Scientist: The target is a TerB family tellurite resistance protein from Paracoccaceae.

Target sequence: MFERLASIFTDIPRERAAPDGREAFAAVLMRAASADGQVEGTEHAMVAELIARRFGMTLAEASELAESGAALAERASDLVSLTRVIKDTVPYEERIGVIEAVWEVIYADGVRCDAEAALVRKLCGLLYVEDRDAGLARQRVTQRLDET

Starting minibinder sequence: SEREREDADFRAVMQKFLDFILRQARARGESRATLRRKLRRHRRVVARLARGRGGLERLLAAIDAAIDQ

The predicted pose of the binder on its target:
Amino acid sequence: MFERLASIFTDIPRERAAPDGREAFAAVLMRAASADGQVEGTEHAMVAELIARRFGMTLAEASELAESGAALAERASDLVSLTRVIKDTVPYEERIGVIEAVWEVIYADGVRCDAEAALVRKLCGLLYVEDRDAGLARQRVTQRLDET
Amino acid sequence: SEREREDADFRAVMQKFLDFILRQARARGESRATLRRKLRRHRRVVARLARGRGGLERLLAAIDAAIDQ
């Protein structure tokens, strides 16, 4: 029992991103996937697959990070604390990538919906991503998903 | 093979989240209409995420069976 608590506080090296940055990223994706504030199994699946692709980890590892992100998203009262970690640790061009990933989650079930534009605009403001770059990120996502 | 292992891992994770949807529906007392909507969405998302992976017939059948209950 006590060894589990000690392992949580152990300084374990992580690849590429800062430890808090990856969890905060997953939390933002979980919040974006949850239109009514509740996170469902489908949202976990979407976020896990996206994380696995973007971070190059196994789907099992990505599933664990998505669950950790969901728990963090439930504790957070708003986006400010989540996005502060990302803004402080992630370079501008990679923050554009965060916005693109949010659009990928929003559109992951193949249904395009403009109702989430207000959420993305709020994220852009908090992450200091310019409207132009956010619009281009959205276009890249919808073009990958578009049917003729 | 590694491809077969990756496909099995995909199926296992997607089954895990199907089971989660079903457990939440029971715990929250969700209506059949609400549960069917979530299951149809899950089915659509699984198919899209599969990216041509094989071996999904059993998983998709399980989702369809849950929809029909």
């Amino acid at each position: 029992m006590f060894e589990r608590l000690a392992s949580i506080f152990t300084d374990i090296p992580r690849e590429r991103a800062a430890p808090d940055g990856r969890e905060a990223f997953a939390a933002v994706l979980m919040r974006a996937a949850s239109a009514d504030g509740q996170v469902e199994g489908t949202e976990h699946a979407m976020v896990a697959e996206l994380i696995a692709r973007r971070f190059g980890m196994t789907l099992a590892e990505a599933s664990e990070l998505a669950e950790s992100g969901a728990a963090l998203a439930e504790r957070a009262s708003d986006l400010v604390s989540l996005t502060r970690v990302i803004k402080d640790t992630v370079p501008y061009e990679e923050r554009i990538g965060v916005i693109e990933a949010v659009w990928e989650v929003i559109y992951a079930d193949g249904v395009r919906c403009d109702a989430e534009a207000a959420l993305v605009r709020k994220l852009c403001g908090l992450l200091y991503v310019e409207d132009r770059d956010a619009g281009l990120a959205r276009q890249r996502v919808t073009q990958r998903l578009d049917e003729t | 093979s590694e491809r077969e292992r990756e496909d099995a891992d995909f199926r296992a994770v997607m089954q895990k989240f199907l089971d989660f949807i079903l457990r939440q529906a029971r715990a929250r007392g969700e209506s059949r209409a609400t549960l069917r909507r979530k299951l149809r969405r899950h089915r659509r998302v699984v198919a899209r995420l599969a990216r041509g992976r094989g071996g999904l017939e059993r998983l998709l059948a399980a989702i369809d069976a849950a929809i029909d209950q």

Colleague: Every structure and binding effect we discuss is predicted by computation, not measured.

Scientist: What does R to L at binder position 51 do? This loop arginine only grazes target E49.

Colleague: The variant badly underperforms the starting design, our reference, in silico. It has no reliable bound pose, and the arginine's faint contact doesn't explain so large a loss.

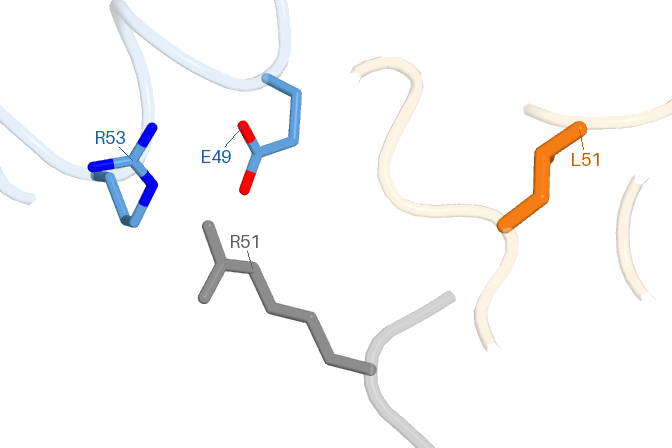
R to L at position 51, overlaid on the reference pose near target E49 and R53, with the old side chain gray, the new one orange and target residues blue. The close-ups each come from a single predicted structure, whose polar contacts are dashed; the text counts only contacts that most of the models share.

Scientist: And V to E at position 13? In the binder's first helix, V13 rests against target L59 and S63.

Colleague: That is expected to reduce affinity, and the binder's placement becomes uncertain. A carboxylate is probably a poor partner for the target's nonpolar leucine.

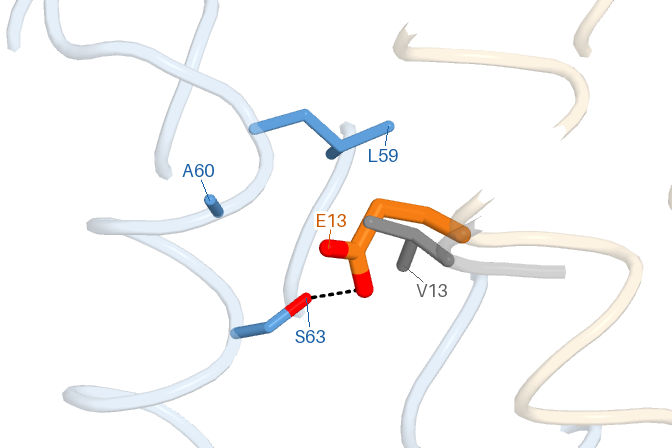
V to E at position 13, with target L59, A60 and S63.

Scientist: Take two substitutions in the second helix, R to K at position 41 and L to M at position 49. Binder R41 lies against target T42 and forms salt bridges with E43 and D109, while binder L49 touches target E49.

Colleague: The pair is inferior by the score, with no dependable pose. Lysine keeps the charge but may span two carboxylates less well than arginine's broad tip. The methionine could also be responsible.

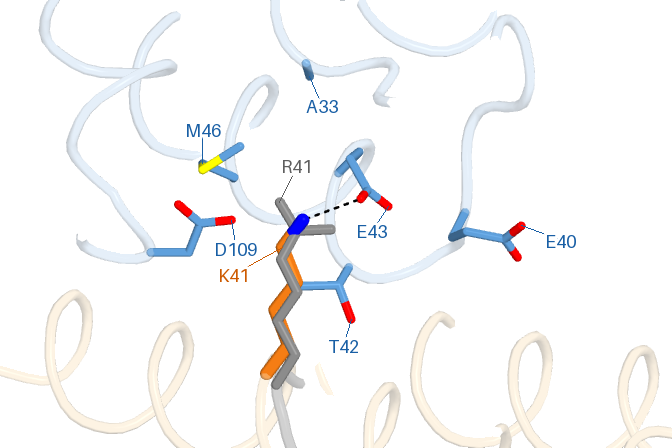
R to K at position 41, with target T42, E43 and D109.

Scientist: What about F to L at position 10 with R to Y at position 48? F10, in the first helix, contacts target L59. R48, in the second, just brushes target A108 and L145.

Colleague: A large reduction in affinity is expected, and no clear binding arrangement emerges. Leucine may cover target L59 less fully, but I can't separate that from the loss of the arginine.

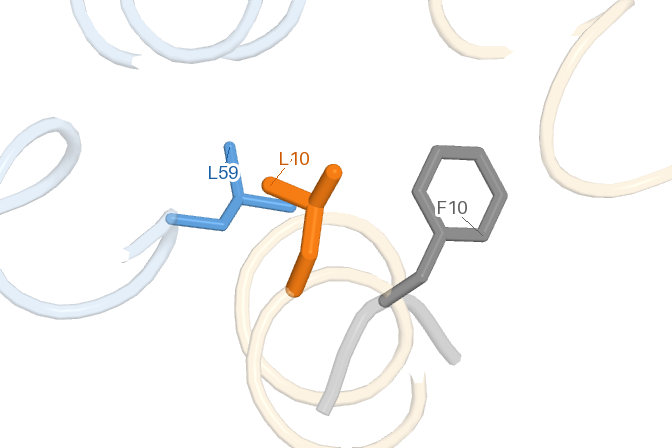
F to L at position 10, overlaid on the reference pose beside target L59.

Scientist: Suppose we combine V to Y at position 13 and M to W at position 14. The valine meets target L59 and S63, and the neighboring methionine meets target A45.

Colleague: This variant underperforms in silico and can't be placed with confidence. Two bulky rings may be too much where the first helix lies close to the target, though either alone might account for it.

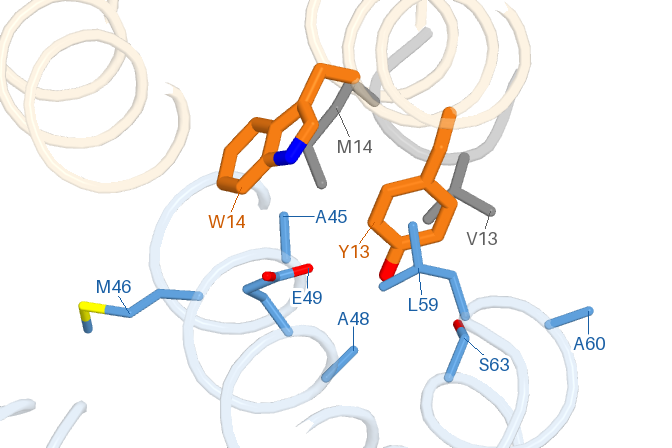
V to Y at position 13 and M to W at position 14, with target A45, L59 and S63.

Scientist: How does R to K at position 41 fare with L to K at position 49? Again, the arginine engages target T42, E43 and D109, and the leucine touches target E49.

Colleague: By the score it is inferior, and its pose is unresolved. A lysine near target E49 might seem attractive, but nothing establishes a salt bridge. Both variants containing K41 fall behind, which casts suspicion on that substitution without isolating it.

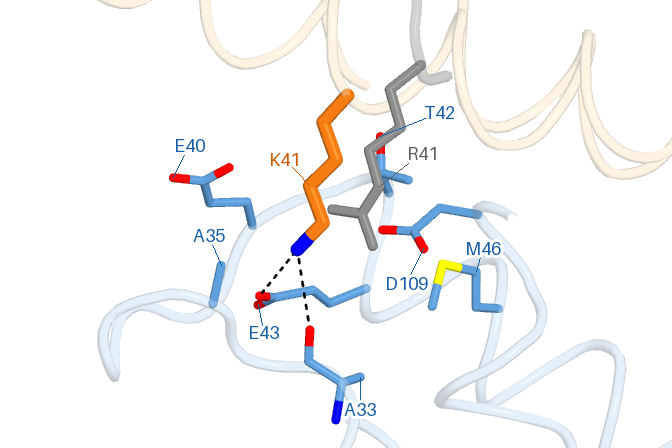
R to K at position 41, with target E40, T42, E43 and D109.

Scientist: And M to I at position 14 alone, where methionine sits against target A45?

Colleague: It is expected to reduce affinity sharply. There is no trustworthy pose to inspect, but isoleucine branches near the backbone and may not fit where flexible methionine does. Being hydrophobic doesn't appear sufficient here.

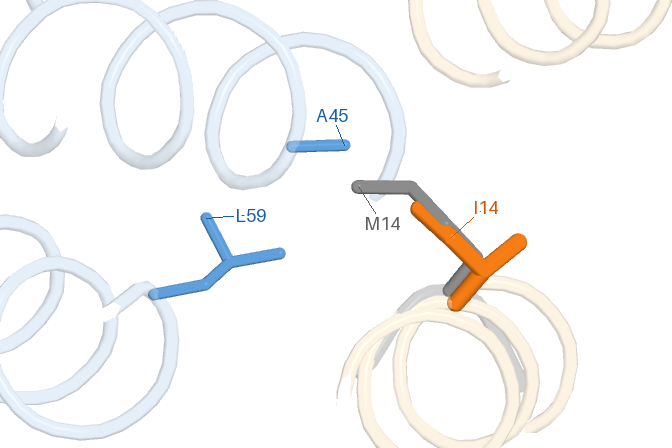
M to I at position 14, overlaid on the reference pose near target A45 and L59.

Scientist: What happens with V to T at position 13, the valine against target L59 and S63?

Colleague: It performs about equally in silico, so the reference stays. T13 keeps the contact with target L59 but not S63, and binder D9 now touches L59 and hydrogen bonds to its backbone. Threonine is uncharged and shaped like valine, which may be why it is tolerated where glutamate is not.

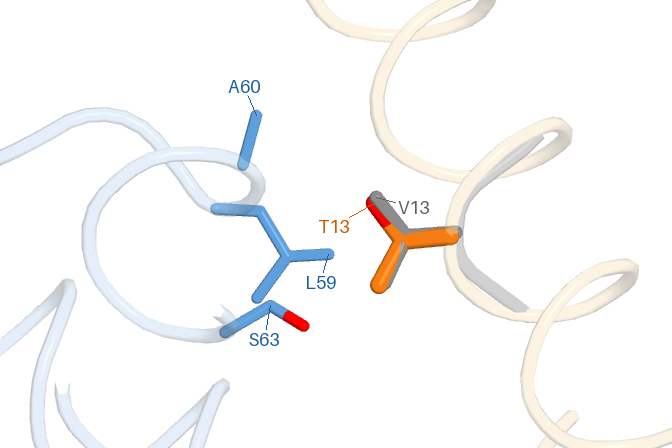
V to T at position 13, with target L59, A60 and S63.

Scientist: Consider R to M at position 48, where the arginine has only glancing contact with target A108 and L145.

Colleague: That variant is far inferior by the score and has no convincing pose. Those light contacts don't explain it. The arginine's positive charge may matter near the target's acidic D109, but that is an inference.

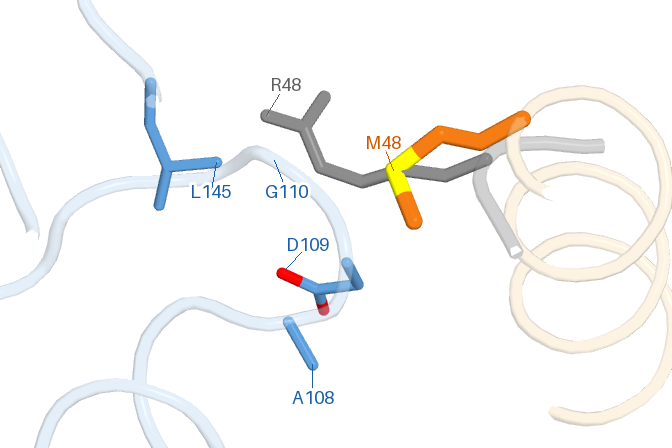
R to M at position 48, overlaid on the reference pose near target A108, D109 and L145.

Scientist: What if F to L at position 10 comes with R to W at position 48? That replaces the ring on target L59 and the arginine skimming A108 and L145.

Colleague: In silico it underperforms by a wide margin, leaving the binding geometry uncertain. Since replacing R48 alone can be very costly, this pair doesn't tell us whether the binder needs F10.

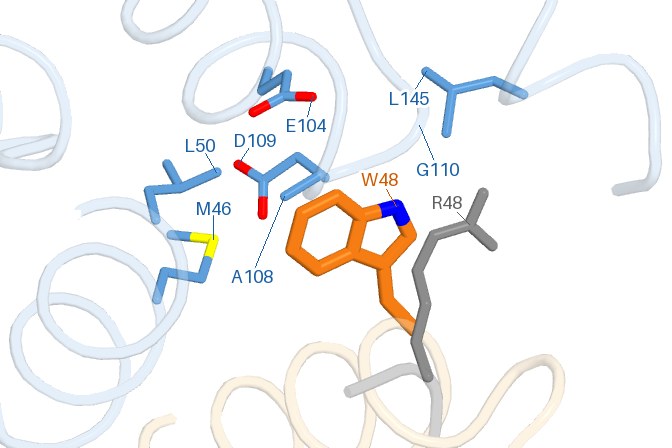
R to W at position 48, with target A108, D109 and L145.

Scientist: How about D to E at position 9 with R to V at position 44? In the reference, D9 on the first helix has no consistent target contact, and R44 on the second forms a salt bridge with target D109.

Colleague: Together they are expected to enhance affinity, and this variant becomes the reference. Binder E9 nestles against target L59 and A60 and hydrogen bonds to their backbone. V44 makes no lasting contact, while binder R48 gains a hydrogen bond to the backbone of target A108. Glutamate's extra reach plausibly outweighs the lost salt bridge, although neither substitution is seen alone.

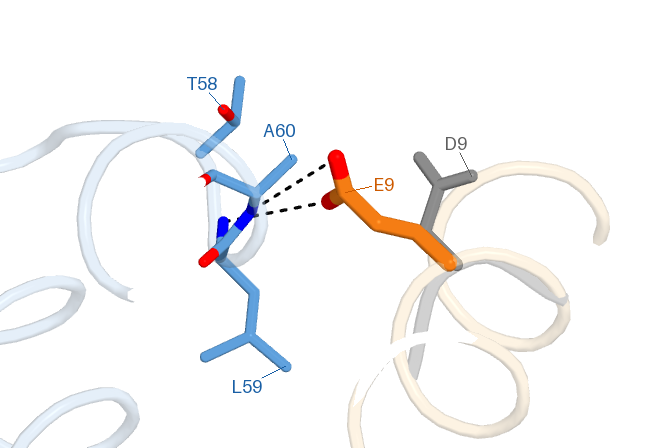
D to E at position 9, with target T58, L59 and A60.

Scientist: From that reference, what does F to V at position 17 do? This first-helix ring lies across target G41, H44 and A45.

Colleague: Affinity is expected to fall steeply. V17 retains only G41, and the pose shifts. Binder K16 loses its bonds to target S63 and E67, and binder E9 no longer rests on A60. Binder V13 now meets target F9, and binder F20 meets target E3 and L5. The ring probably fills the shallow space over the target's glycine and alanine, holding the helix in register.

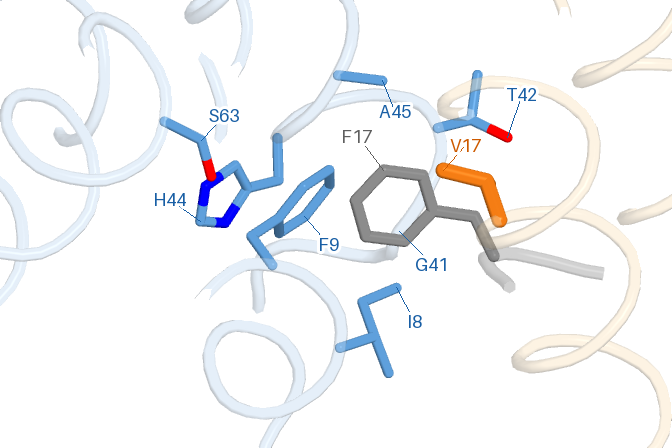
F to V at position 17, with target G41, H44 and A45.

Scientist: And H to R at position 42 with R to K at position 48? On the second helix, H42 hydrogen bonds to target T42, while R48 touches target A108 and bonds to its backbone.

Colleague: The result is much inferior by the score, with no well-defined pose. Lysine may not reproduce the backbone bond, or arginine may fit poorly at position 42. Either way, positive charge alone seems insufficient.

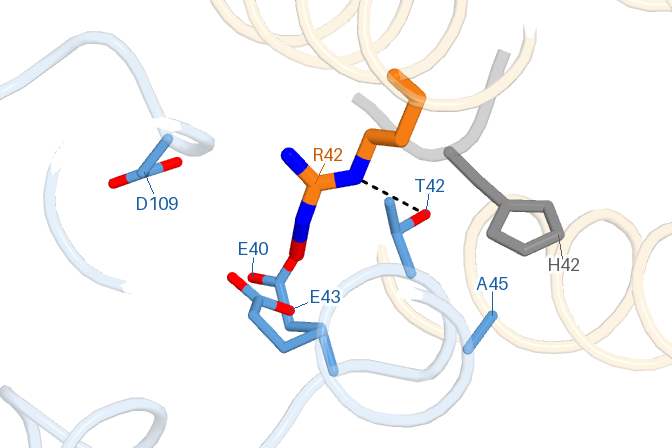
H to R at position 42, with target E40, T42 and E43.

Scientist: What of Q to R at position 24? That first-helix glutamine has no stable partner on the target.

Colleague: It outperforms the reference in silico and takes its place. R24 hydrogen bonds to the backbone of target V39 and forms a salt bridge with target E74. Binder R28 loses its hydrogen bond to target Q38, and binder R41 loses a salt bridge to target E40. The longer, charged side chain apparently gains more than those losses cost.

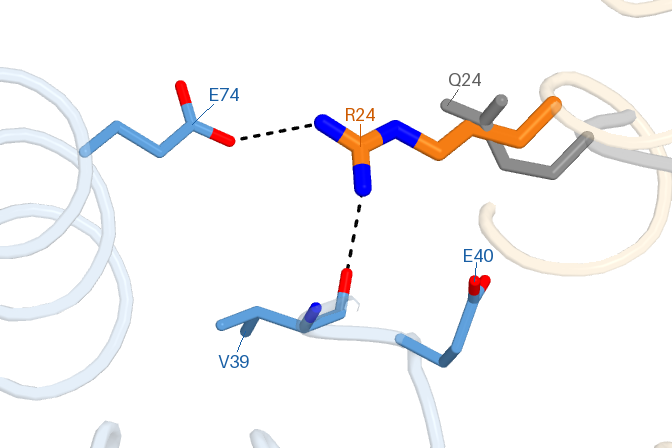
Q to R at position 24, with target V39, E40 and E74.

Scientist: Now take H to Y at position 42 with V to R at position 44. The histidine hydrogen bonds to target T42, and the valine scarcely reaches target D109.

Colleague: This variant is superior by the score, so both substitutions carry forward. Y42 lies against target G41 and T42. The restored R44 forms a salt bridge with target D109 and hydrogen bonds to its backbone. Binder R28 regains its bond to target Q38, while binder R51 loses contact with target R53. Broader aromatic packing and the recovered charge pair may both help, but their shares are unknown.

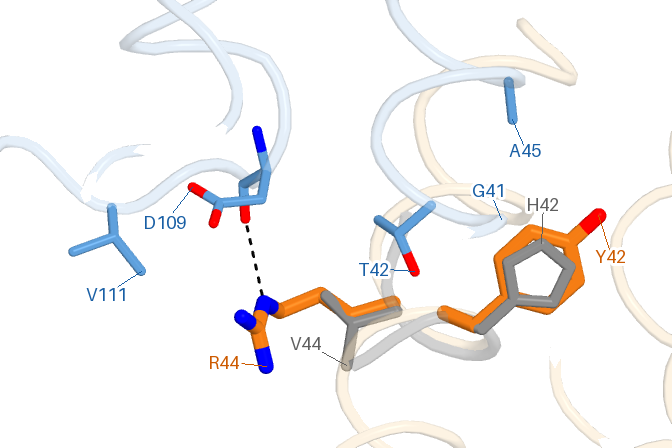
H to Y at position 42 and V to R at position 44, with target G41, T42 and D109.

Scientist: And F to Y at position 17? In this reference, the ring contacts target G41, H44, A45 and S63.

Colleague: Expected affinity is about unchanged, and the reference keeps phenylalanine. Y17 stays on target H44 and A45, gives up G41, and hydrogen bonds to S63 and E67. The new bonds may only repay the lost contact and the cost of removing water from the hydroxyl.

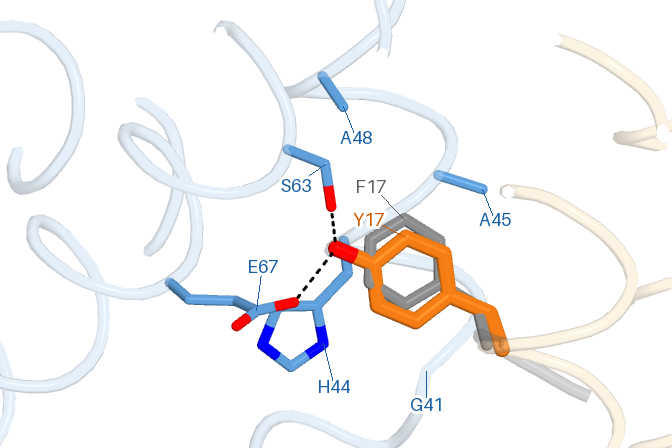
F to Y at position 17, with target H44, A45, S63 and E67.

Scientist: Which design comes out best overall?

Colleague: The one with D to E at position 9, Q to R at position 24 and H to Y at position 42, with position 44 back to its original arginine. It far outperforms the start in silico, and its interface is predicted with confidence.

Final sequence: SEREREDAEFRAVMQKFLDFILRRARARGESRATLRRKLRRYRRVVARLARGRGGLERLLAAIDAAIDQ

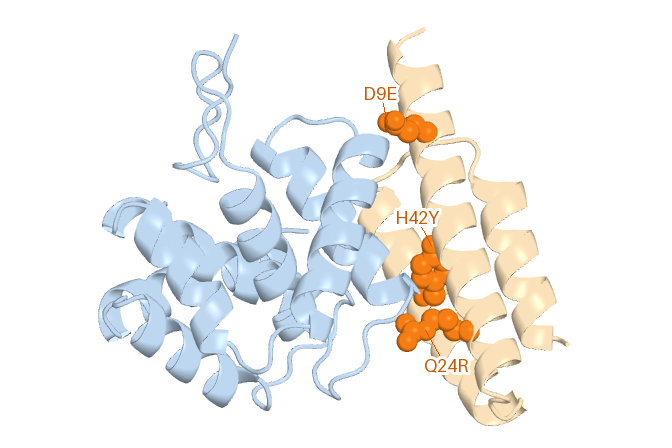
The whole final complex, with the target pale blue, the binder pale orange and the side chains that differ from the start as orange spheres.

Scientist: So what does this target want from a binder?

Colleague: On the binder's first helix, the predictions favor a mostly nonpolar face. F10 and a small, uncharged residue at 13 meet target L59, flexible M14 meets target A45, and phenylalanine or tyrosine at 17 covers target H44 and A45. Long polar side chains flank that face: E9 reaches the backbone of target L59 and A60, K16 reaches target S63 and E67, and R24 reaches the backbone of target V39.

On the second helix, the favored design has tyrosine at 42 over target G41 and T42, with arginines facing the acidic patch: R41 to target E43 and D109, and R44 to D109. The predictions also favor keeping binder R48 and R51, although neither has a prominent contact in the final model.

They disfavor a negative charge at binder position 13, paired bulky rings at 13 and 14, isoleucine at 14, valine in place of the ring at 17, and lysine at 41 combined with methionine or lysine at 49. They also caution against making an arginine hydrophobic merely because it seems to touch so little.